The target is a bacterial 5-carboxymethyl-2-hydroxymuconate isomerase.

Target sequence: MPHLVIDYADSLAPSLDMDAIMDDLHAAAMQSGLFKETDIKVRAESWRHWRLAGNQAPLAHKHGFVNLHCHQLEGRSDDNKSRLADILMEALKPHCEAAREVSVEIVEITRATYRKHKA

Starting antibody Fv, numbered sequentially along each chain: VH: QVQLVQSGAEVKKPGASVKVSCKASGYKFRYSIINWVRQATGQGLEWMGWMNPLLNKEGYAQKFQGRVTMTRNTSISTAYMELSSLRSEDTAVYYCARQKRHGGPEGLSGMDVWGQGTTVTVSS VL: QSVLTQPPSVSAAPGQKVTISCSGSSSNIGSLYVYWYQQLPGTAPKLLIYSNNKRPSGIPDRFSGSKSGTSATLGITGLQTGDEADYYCGTSESSLSYDQVFGGGTKLTVL

Here is the predicted structure of the unmutated complex.
């Protein structure tokens, strides 16, 4: 743990350098001081079918979404989780100028039900 | 080999400015924080500020707020510290130092790589 | 005046043991990682201890770090004349900040 999971509108793919995004998010997670480097996992998936309410936005050159979920073990303070969200957003947002919505969400998982096997 | 190489010694008059450079090699410059620390002769270490090239942000010690500017040129892996309105008490050796912040008990932390120092002398 | 307090000087003979203290508060040493730096005469500081008690590669095990409550301690055994230096403790200002704090430094003399 953690898992950094990126979901994005497929129509944004030409404007998203996903390798650079994943590298920057890995580095940002490192800088948070909350995680061991070898435990950080990053993945991305595009969504062919999506809808945002109010596609009549005044920013006509922007569309779609980029969403980041950071799955982490429970037990961190709200202040530390808020700082983590800020750090991840600051690393993500500059890549996403074509996106209408960019979001970051910190998701806790229960320690007692977490299992991991490393080869 | 990871190293930070600083610009050479400077002699300045009171009221002038100085800009010290710090060129990084052997690691990905964008992914570590650069601190600036100074030390007057016979004195302790004084932290001046940090610069984060990943987030394009910086923070300054309150004592230097308004007189210091920390910048970077990532294409040449170089950090800069500029101190304005110099006084004789700004005479010191100025260091840049790399810091990574790692999670967990085995993460590398603290200022693990230091530049050689740049002597700045402020005199009339 | 530093928020991290160190004795101004300590001394001991070659082969002996010495400790250097760093006193702070619950908001810094009590809650945050402590670092130690060695500064040999005429040189830049060098990271000696990180994360309270860890040694970087190349630092011999006669250097040790510990922390209890709001105080941290650097231990040096088997003193050598080459250990004569200034020693600084350091922390972040808070868990929410990259800002750094140094102790005032301790001059170690090897007699």
């Amino acid at each position: 743990m953690p898992h950094l999971v990126i979901d994005y509108a497929d129509s944004l793919a030409p404007s998203l350098d996903m390798d650079a995004i994943m590298d920057d998010l890995h580095a940002a997670a490192m800088q948070s001081g909350l995680f061991k480097e070898t435990d950080i996992k990053v993945r991305a998936e595009s969504w062919r079918h999506w809808r945002l309410a109010g596609n009549q936005a005044p920013l006509a050159h922007k569309h779609g979404f980029v969403n980041l979920h950071c799955h982490q073990l429970e037990g961190r303070s709200d202040d530390n989780k808020s700082r983590l969200a800020d750090i991840l957003m600051e690393a993500l947002k500059p890549h996403c100028e074509a996106a209408r919505e960019v979001s970051v969400e910190i998701v806790e998982i229960t320690r007692a039900t977490y299992r991991k096997h490393k080869a | 080999q990871v190293q930070l190489v600083q610009s050479g010694a400077e002699v300045k008059k009171p009221g002038a400015s100085v800009k010290v450079s710090c060129k990084a090699s052997g690691y990905k410059f964008r992914y570590s924080i650069i601190n600036w620390v100074r030390q007057a002769t016979g004195q302790g270490l004084e932290w001046m500020g940090w610069m984060n090239p990943l987030l394009n942000k910086e923070g300054y010690a309150q004592k230097f707020q308004g007189r210091v500017t920390m910048t970077r040129n990532t294409s040449i892996s170089t950090a800069y510290m500029e101190l304005s309105s110099l006084r004789s008490e700004d005479t010191a050796v100025y260091y840049c130092a790399r810091q990574k912040r790692h999670g967990g008990p085995e993460g590398l932390s603290g200022m693990d790589v230091w530049g050689q120092g740049t002597t700045v002398t402020v005199s009339s | 005046q530093s928020v991290l307090t160190q004795p101004p000087s300590v001394s001991a003979a070659p082969g002996q043991k010495v400790t250097i203290s760093c006193s702070g508060s619950s908001s810094n040493i009590g809650s945050l990682y402590v670092y130690w730096y060695q500064q040999l005469p005429g040189t830049a500081p060098k990271l000696l201890i990180y994360s309270n008690n860890k040694r970087p590669s190349g630092i011999p095990d006669r250097f040790s770090g510990s922390k209890s409550g709001t105080s941290a301690t650097l231990g040096i055994t088997g003193l050598q004349t080459g250990d004569e230096a200034d020693y600084y403790c350091g922390t972040s200002e808070s868990s929410l900040s990259y800002d750094q704090v140094f102790g005032g430094g301790t001059k170690l003399t090897v007699l």

Every structure and binding outcome described here comes from computational prediction, not measurement.

## Step 1: heavy N52D

Heavy N52D, in CDR-H2, is predicted to strongly disfavor binding. In the starting design, which remains the incumbent, heavy N52 hydrogen-bonds to target Q31. The variant has no reliable pose. Aspartate is about the size of asparagine, but its side chain is charged and cannot donate a hydrogen bond, which suggests that the neutral amide matters.

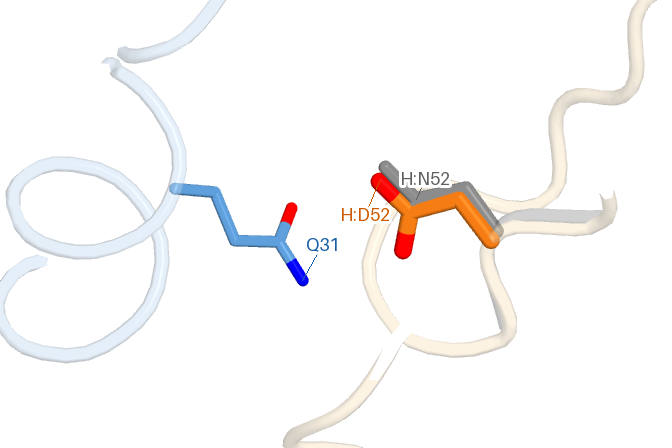
Heavy N52D beside target Q31, laid onto the incumbent's pose, with the old side chain gray, the new one orange and the target blue. Here and below, any dashes link polar atoms that lie close in one sampled model; the text goes by what most predictions agree on, which may be fewer bonds.

## Step 2: light S95N

For light S95N, in CDR-L3, the predicted binding outlook is negative, and serine stays. Light S95 hydrogen-bonds to target R83 through its backbone, which asparagine could do in principle. The larger side chain may fit poorly, but the variant's placement is too uncertain to tell.

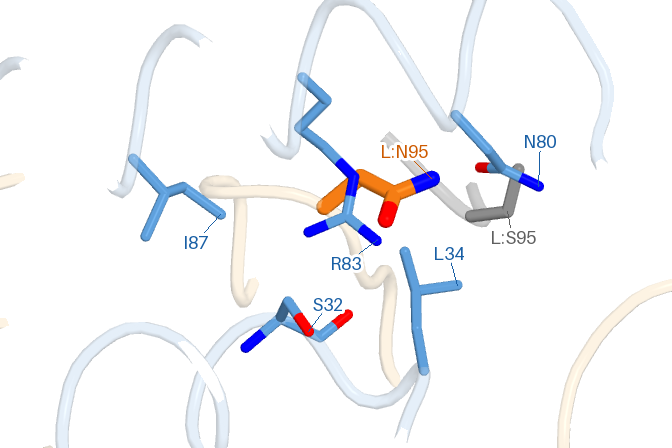
Light S95N on the incumbent's pose, near target N80, R83 and I87.

## Step 3: heavy N52R, L54Y and G104D

Heavy N52R, L54Y and G104D together are computed to be very unfavorable for binding. In the incumbent, heavy N52 bonds to target Q31, heavy L54 rests against helical target residues D24, A27 and A28, and heavy G104 grazes a target loop. No dependable pose emerges. Arginine and tyrosine may be too bulky against the helix, though no single mutation can be blamed. All are dropped.

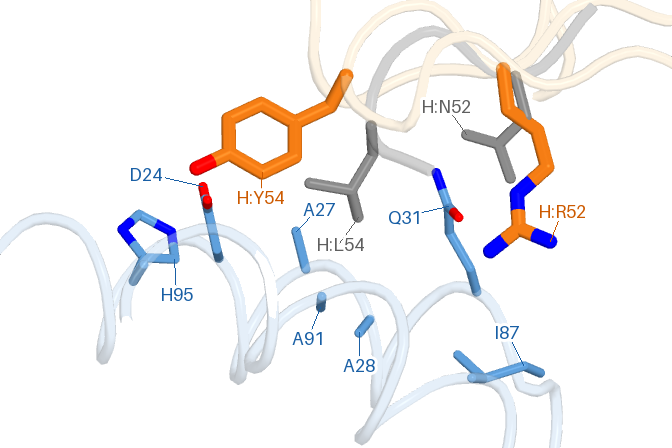
Heavy L54Y and N52R on the incumbent's pose, near target D24, A27, A28 and Q31.

## Step 4: heavy R30P, Y31P and G103I

Comparing heavy R30P, Y31P and G103I with the incumbent gives the incumbent a large predicted advantage. In CDR-H1, heavy R30 forms a salt bridge with target D24, while heavy Y31 hydrogen-bonds to that aspartate and covers target D23, D24 and A27. Prolines remove those side-chain groups and constrain the backbone, and isoleucine adds bulk to CDR-H3. Any of these could explain why the variant cannot be placed reliably.

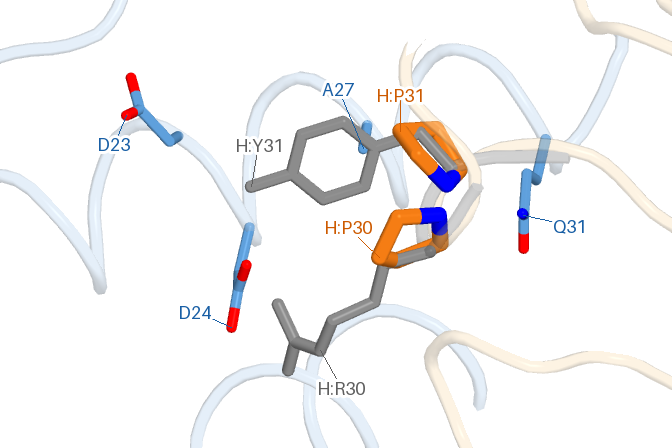
Heavy R30P and Y31P on the incumbent's pose, with target D23, D24, A27 and Q31.

## Step 5: heavy H102L

Should heavy H102L be adopted, the target is expected to be held about equally tightly. The CDR-H3 histidine lies against target M30, whereas leucine only brushes target M30 and G33. Heavy R101 and G104 gain hydrogen bonds to the target backbone at Q31 and F35, respectively, perhaps offsetting the lost packing. The incumbent stays.

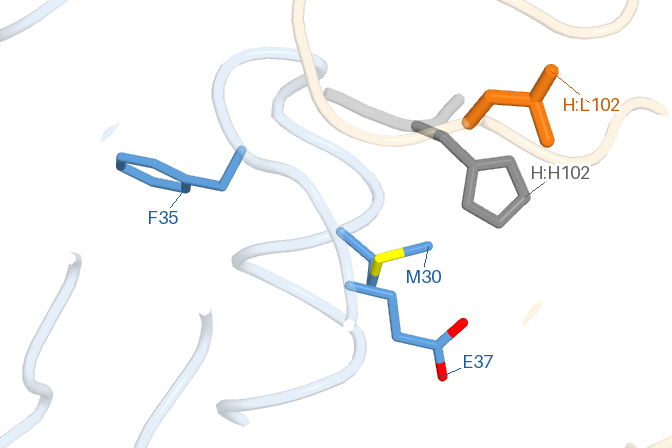
Heavy H102L with target M30, F35 and E37.

## Step 6: heavy Y31D, R101Y and H102S

Assuming the binder acquires heavy Y31D, R101Y and H102S, the complex is predicted to be much less stable. The original residues touch the target helix from D23 to Q31, and the variant yields no trustworthy pose. One plausible cost is replacing an aromatic ring with a negative charge beside target D23 and D24, although this step cannot separate the mutations. None is kept.

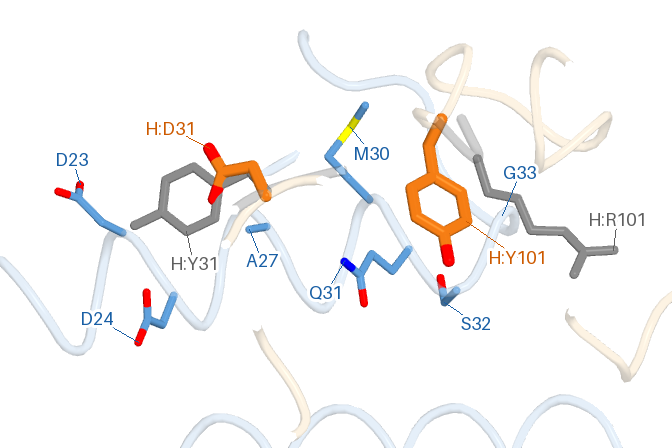
Heavy R101Y and Y31D near target D23, D24, M30 and Q31.

## Step 7: heavy H102T, G104E and E106G

Heavy H102T, G104E and E106G, all in CDR-H3, are together predicted to favor binding, and the variant becomes the incumbent. Heavy T102 gives up the packing on target M30, heavy E104 only skims the target, and heavy Y31 loses contact with target D23.

In return, heavy G106 makes a backbone-to-backbone hydrogen bond with target G33, where glutamate had no lasting contact. Heavy G103 pairs likewise with target E37, heavy R101 bonds to the backbone of target Q31, and heavy P105 settles against target F35. The gain seems to come from a better fit of the whole loop.

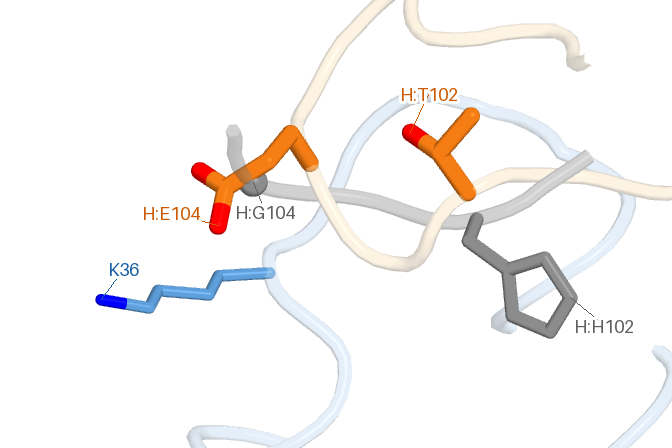
Heavy H102T and G104E near target K36, with the old binder laid onto the new pose.

## Step 8: heavy N52L and G103R, light L96F

With heavy N52L, heavy G103R and light L96F, the computed binding outlook is strongly negative, so the incumbent stands. Leucine cannot reproduce the hydrogen bond from heavy N52 to target Q31. Arginine may crowd the backbone pairing with target E37, and phenylalanine enlarges a side chain nestled against target G33, L34 and R83. Without a credible pose, the cause remains uncertain.

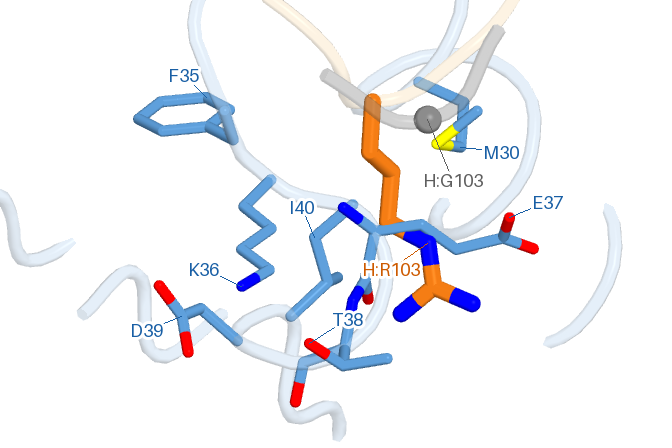
Heavy G103R on the incumbent's pose, near target M30, F35, K36 and E37.

## Step 9: light L96W

Light L96W is modelled as roughly neutral for binding and is not carried forward. Tryptophan keeps leucine's contact with target R83 but not those with target G33 and L34. Meanwhile, heavy R101 no longer sits close to the like charge of target R83. Lost packing and eased repulsion may cancel out.

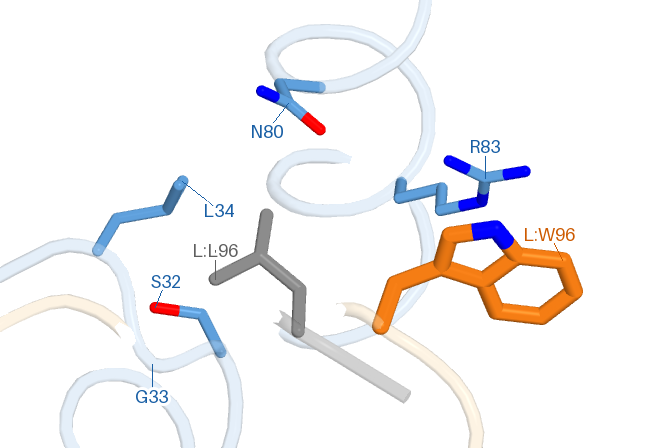
Light L96W near target G33, L34, N80 and R83.

## Step 10: heavy R101Y

When heavy R101Y is set against the incumbent, the predicted advantage goes to the variant, which takes over. Like arginine, tyrosine lies against target M30 and Q31 and hydrogen-bonds to the latter's backbone, but it brings no positive charge near target R83. Heavy Y31 regains target D23, while some contacts with target G33 and L34 disappear, as does a hydrogen bond from light Y98 to target Q31.

Charge relief probably helps, though step 9 shows that it does not guarantee a gain. The result also suggests that the loss in step 6 arose from the accompanying mutations or the earlier loop.

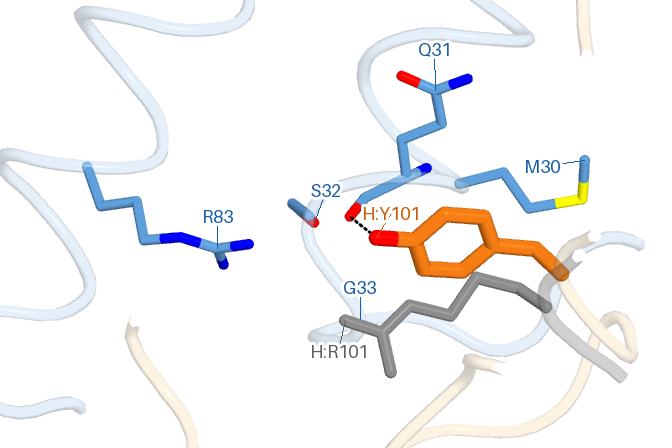
Heavy R101Y near target M30, Q31, G33 and R83.

## Step 11: heavy Y31D and G106N, light L96V

Should heavy Y31D, heavy G106N and light L96V be adopted, the target is expected to be held more weakly. Heavy N106 preserves the backbone bond to target G33, and light V96 still touches target R83. Heavy D31 is the likeliest cause, since it trades tyrosine's packing and hydrogen bond for a negative charge near target D24. A new salt bridge from heavy K28 to target D23 apparently falls short of compensating, and the incumbent is unchanged.

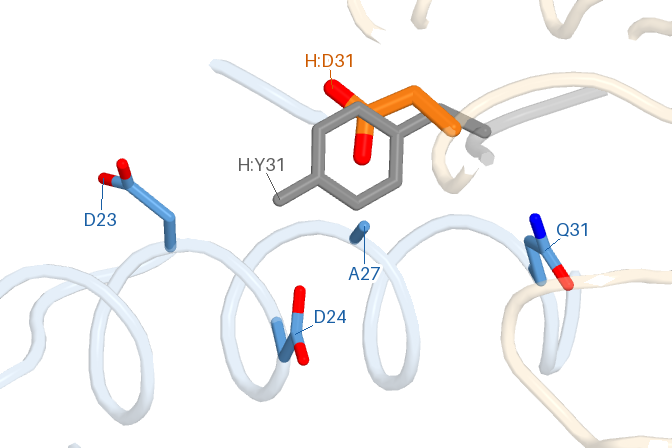
Heavy Y31D with target D23, D24, A27 and Q31.

## Step 12: heavy R30Y and G103Q, light S95D

If the binder acquires heavy R30Y, heavy G103Q and light S95D, the modelled complex is far less stable, and the set is discarded. The pose shifts. Heavy Y30 reaches target A27 and Q31, but the salt bridge to target D24 is gone, and heavy Y31 loses its hold on target D23 and D24. The backbone of heavy Q103 pairs with target G33 instead of E37, and light D95 brings a like charge near target D79. The new contacts seem a poor exchange for those lost.

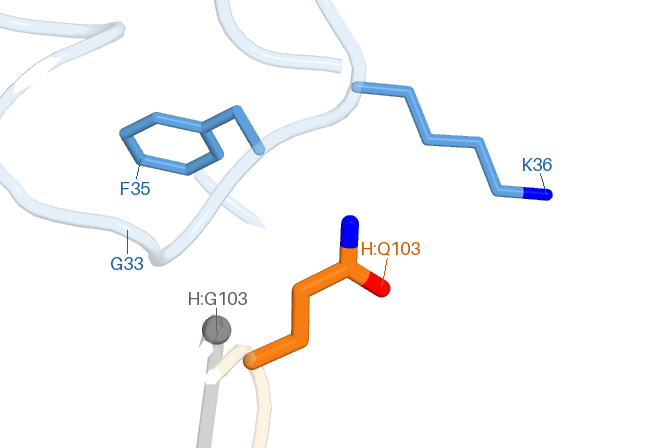
Heavy G103Q near target G33, F35 and K36, with the old binder laid onto the new pose.

## Step 13: heavy Y31D and E104G, light Q100E

Heavy Y31D, heavy E104G and light Q100E are predicted to strongly disfavor binding, leaving the incumbent in place. The variant has no convincing pose. In the incumbent, heavy E104 only grazes target F35 and K36, and light Q100 has no persistent contact. Suspicion therefore falls again on swapping heavy Y31 for an acid beside target D23 and D24.

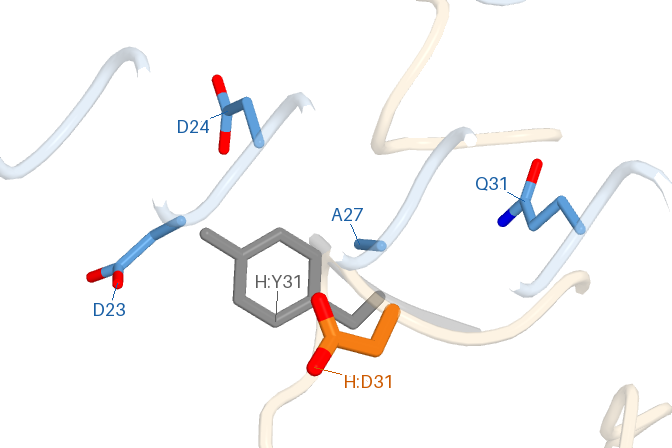
Heavy Y31D beside target D23, D24, A27 and Q31.

## Step 14: heavy Y101F, E104G and L108P

For heavy Y101F, E104G and L108P, the predicted binding outlook is positive, and all are kept. Heavy F101 retains the packing against target M30 and Q31 without tyrosine's hydrogen bond. Heavy G104 lightly touches the target loop, and heavy position 108 makes no consistent contact before or after.

Heavy G103 and P105 lose contacts with target F35 through E37, but heavy Y31 gains a backbone hydrogen bond to target Q31, and light S95 and L96 engage target N80. Proline and glycine may reshape CDR-H3 so that neighboring loops seat better, though their individual contributions are unresolved.

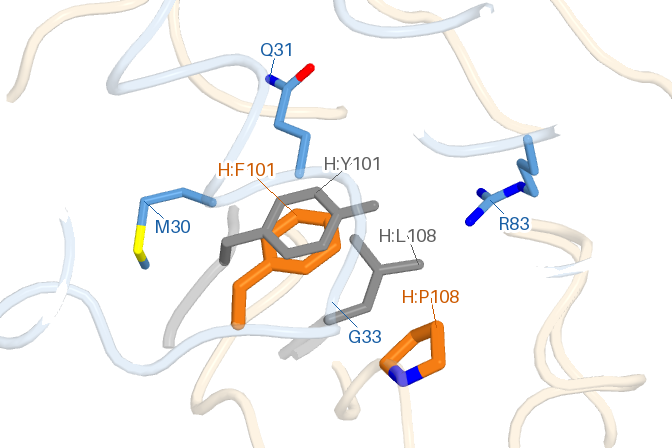
Heavy Y101F and L108P with target M30, Q31, G33 and R83.

## What the predictions favor

The step 14 design is the best of the series and ranks far above the start in predicted binding. Its net mutations are heavy R101F, H102T, E106G and L108P.

Final sequence: VH: QVQLVQSGAEVKKPGASVKVSCKASGYKFRYSIINWVRQATGQGLEWMGWMNPLLNKEGYAQKFQGRVTMTRNTSISTAYMELSSLRSEDTAVYYCARQKFTGGPGGPSGMDVWGQGTTVTVSS VL: QSVLTQPPSVSAAPGQKVTISCSGSSSNIGSLYVYWYQQLPGTAPKLLIYSNNKRPSGIPDRFSGSKSGTSATLGITGLQTGDEADYYCGTSESSLSYDQVFGGGTKLTVL

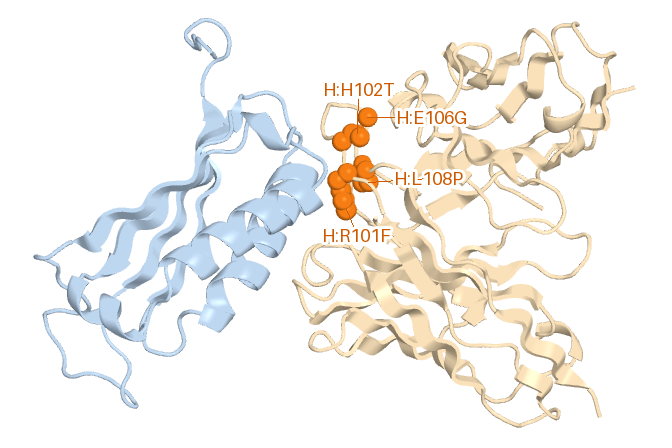
The whole final complex, with the target pale blue, the binder pale orange and side chains that differ from the start as orange spheres.

The predictions favor a binder anchored on the target helix spanning D23 to Q31. At its acidic end, that means a positive side chain at heavy 30 and a hydrogen-bonding aromatic at heavy 31. Around target Q31, they favor a neutral amide at heavy 52 and an uncharged aromatic at heavy 101, both supported by single mutations.

Heavy I33, L54, L55 and K57 and light Y98 supply further packing, though none is varied alone. Near target N80 and R83, serine is preferred to asparagine at light 95, while light 96 accepts either leucine or tryptophan.

The changes to avoid are acids facing target D24, Q31 or D79, prolines at heavy 30 and 31, and bulky replacements for heavy N52 or G103. Apart from heavy N52D, these warnings rest on combined mutations and are correspondingly less certain.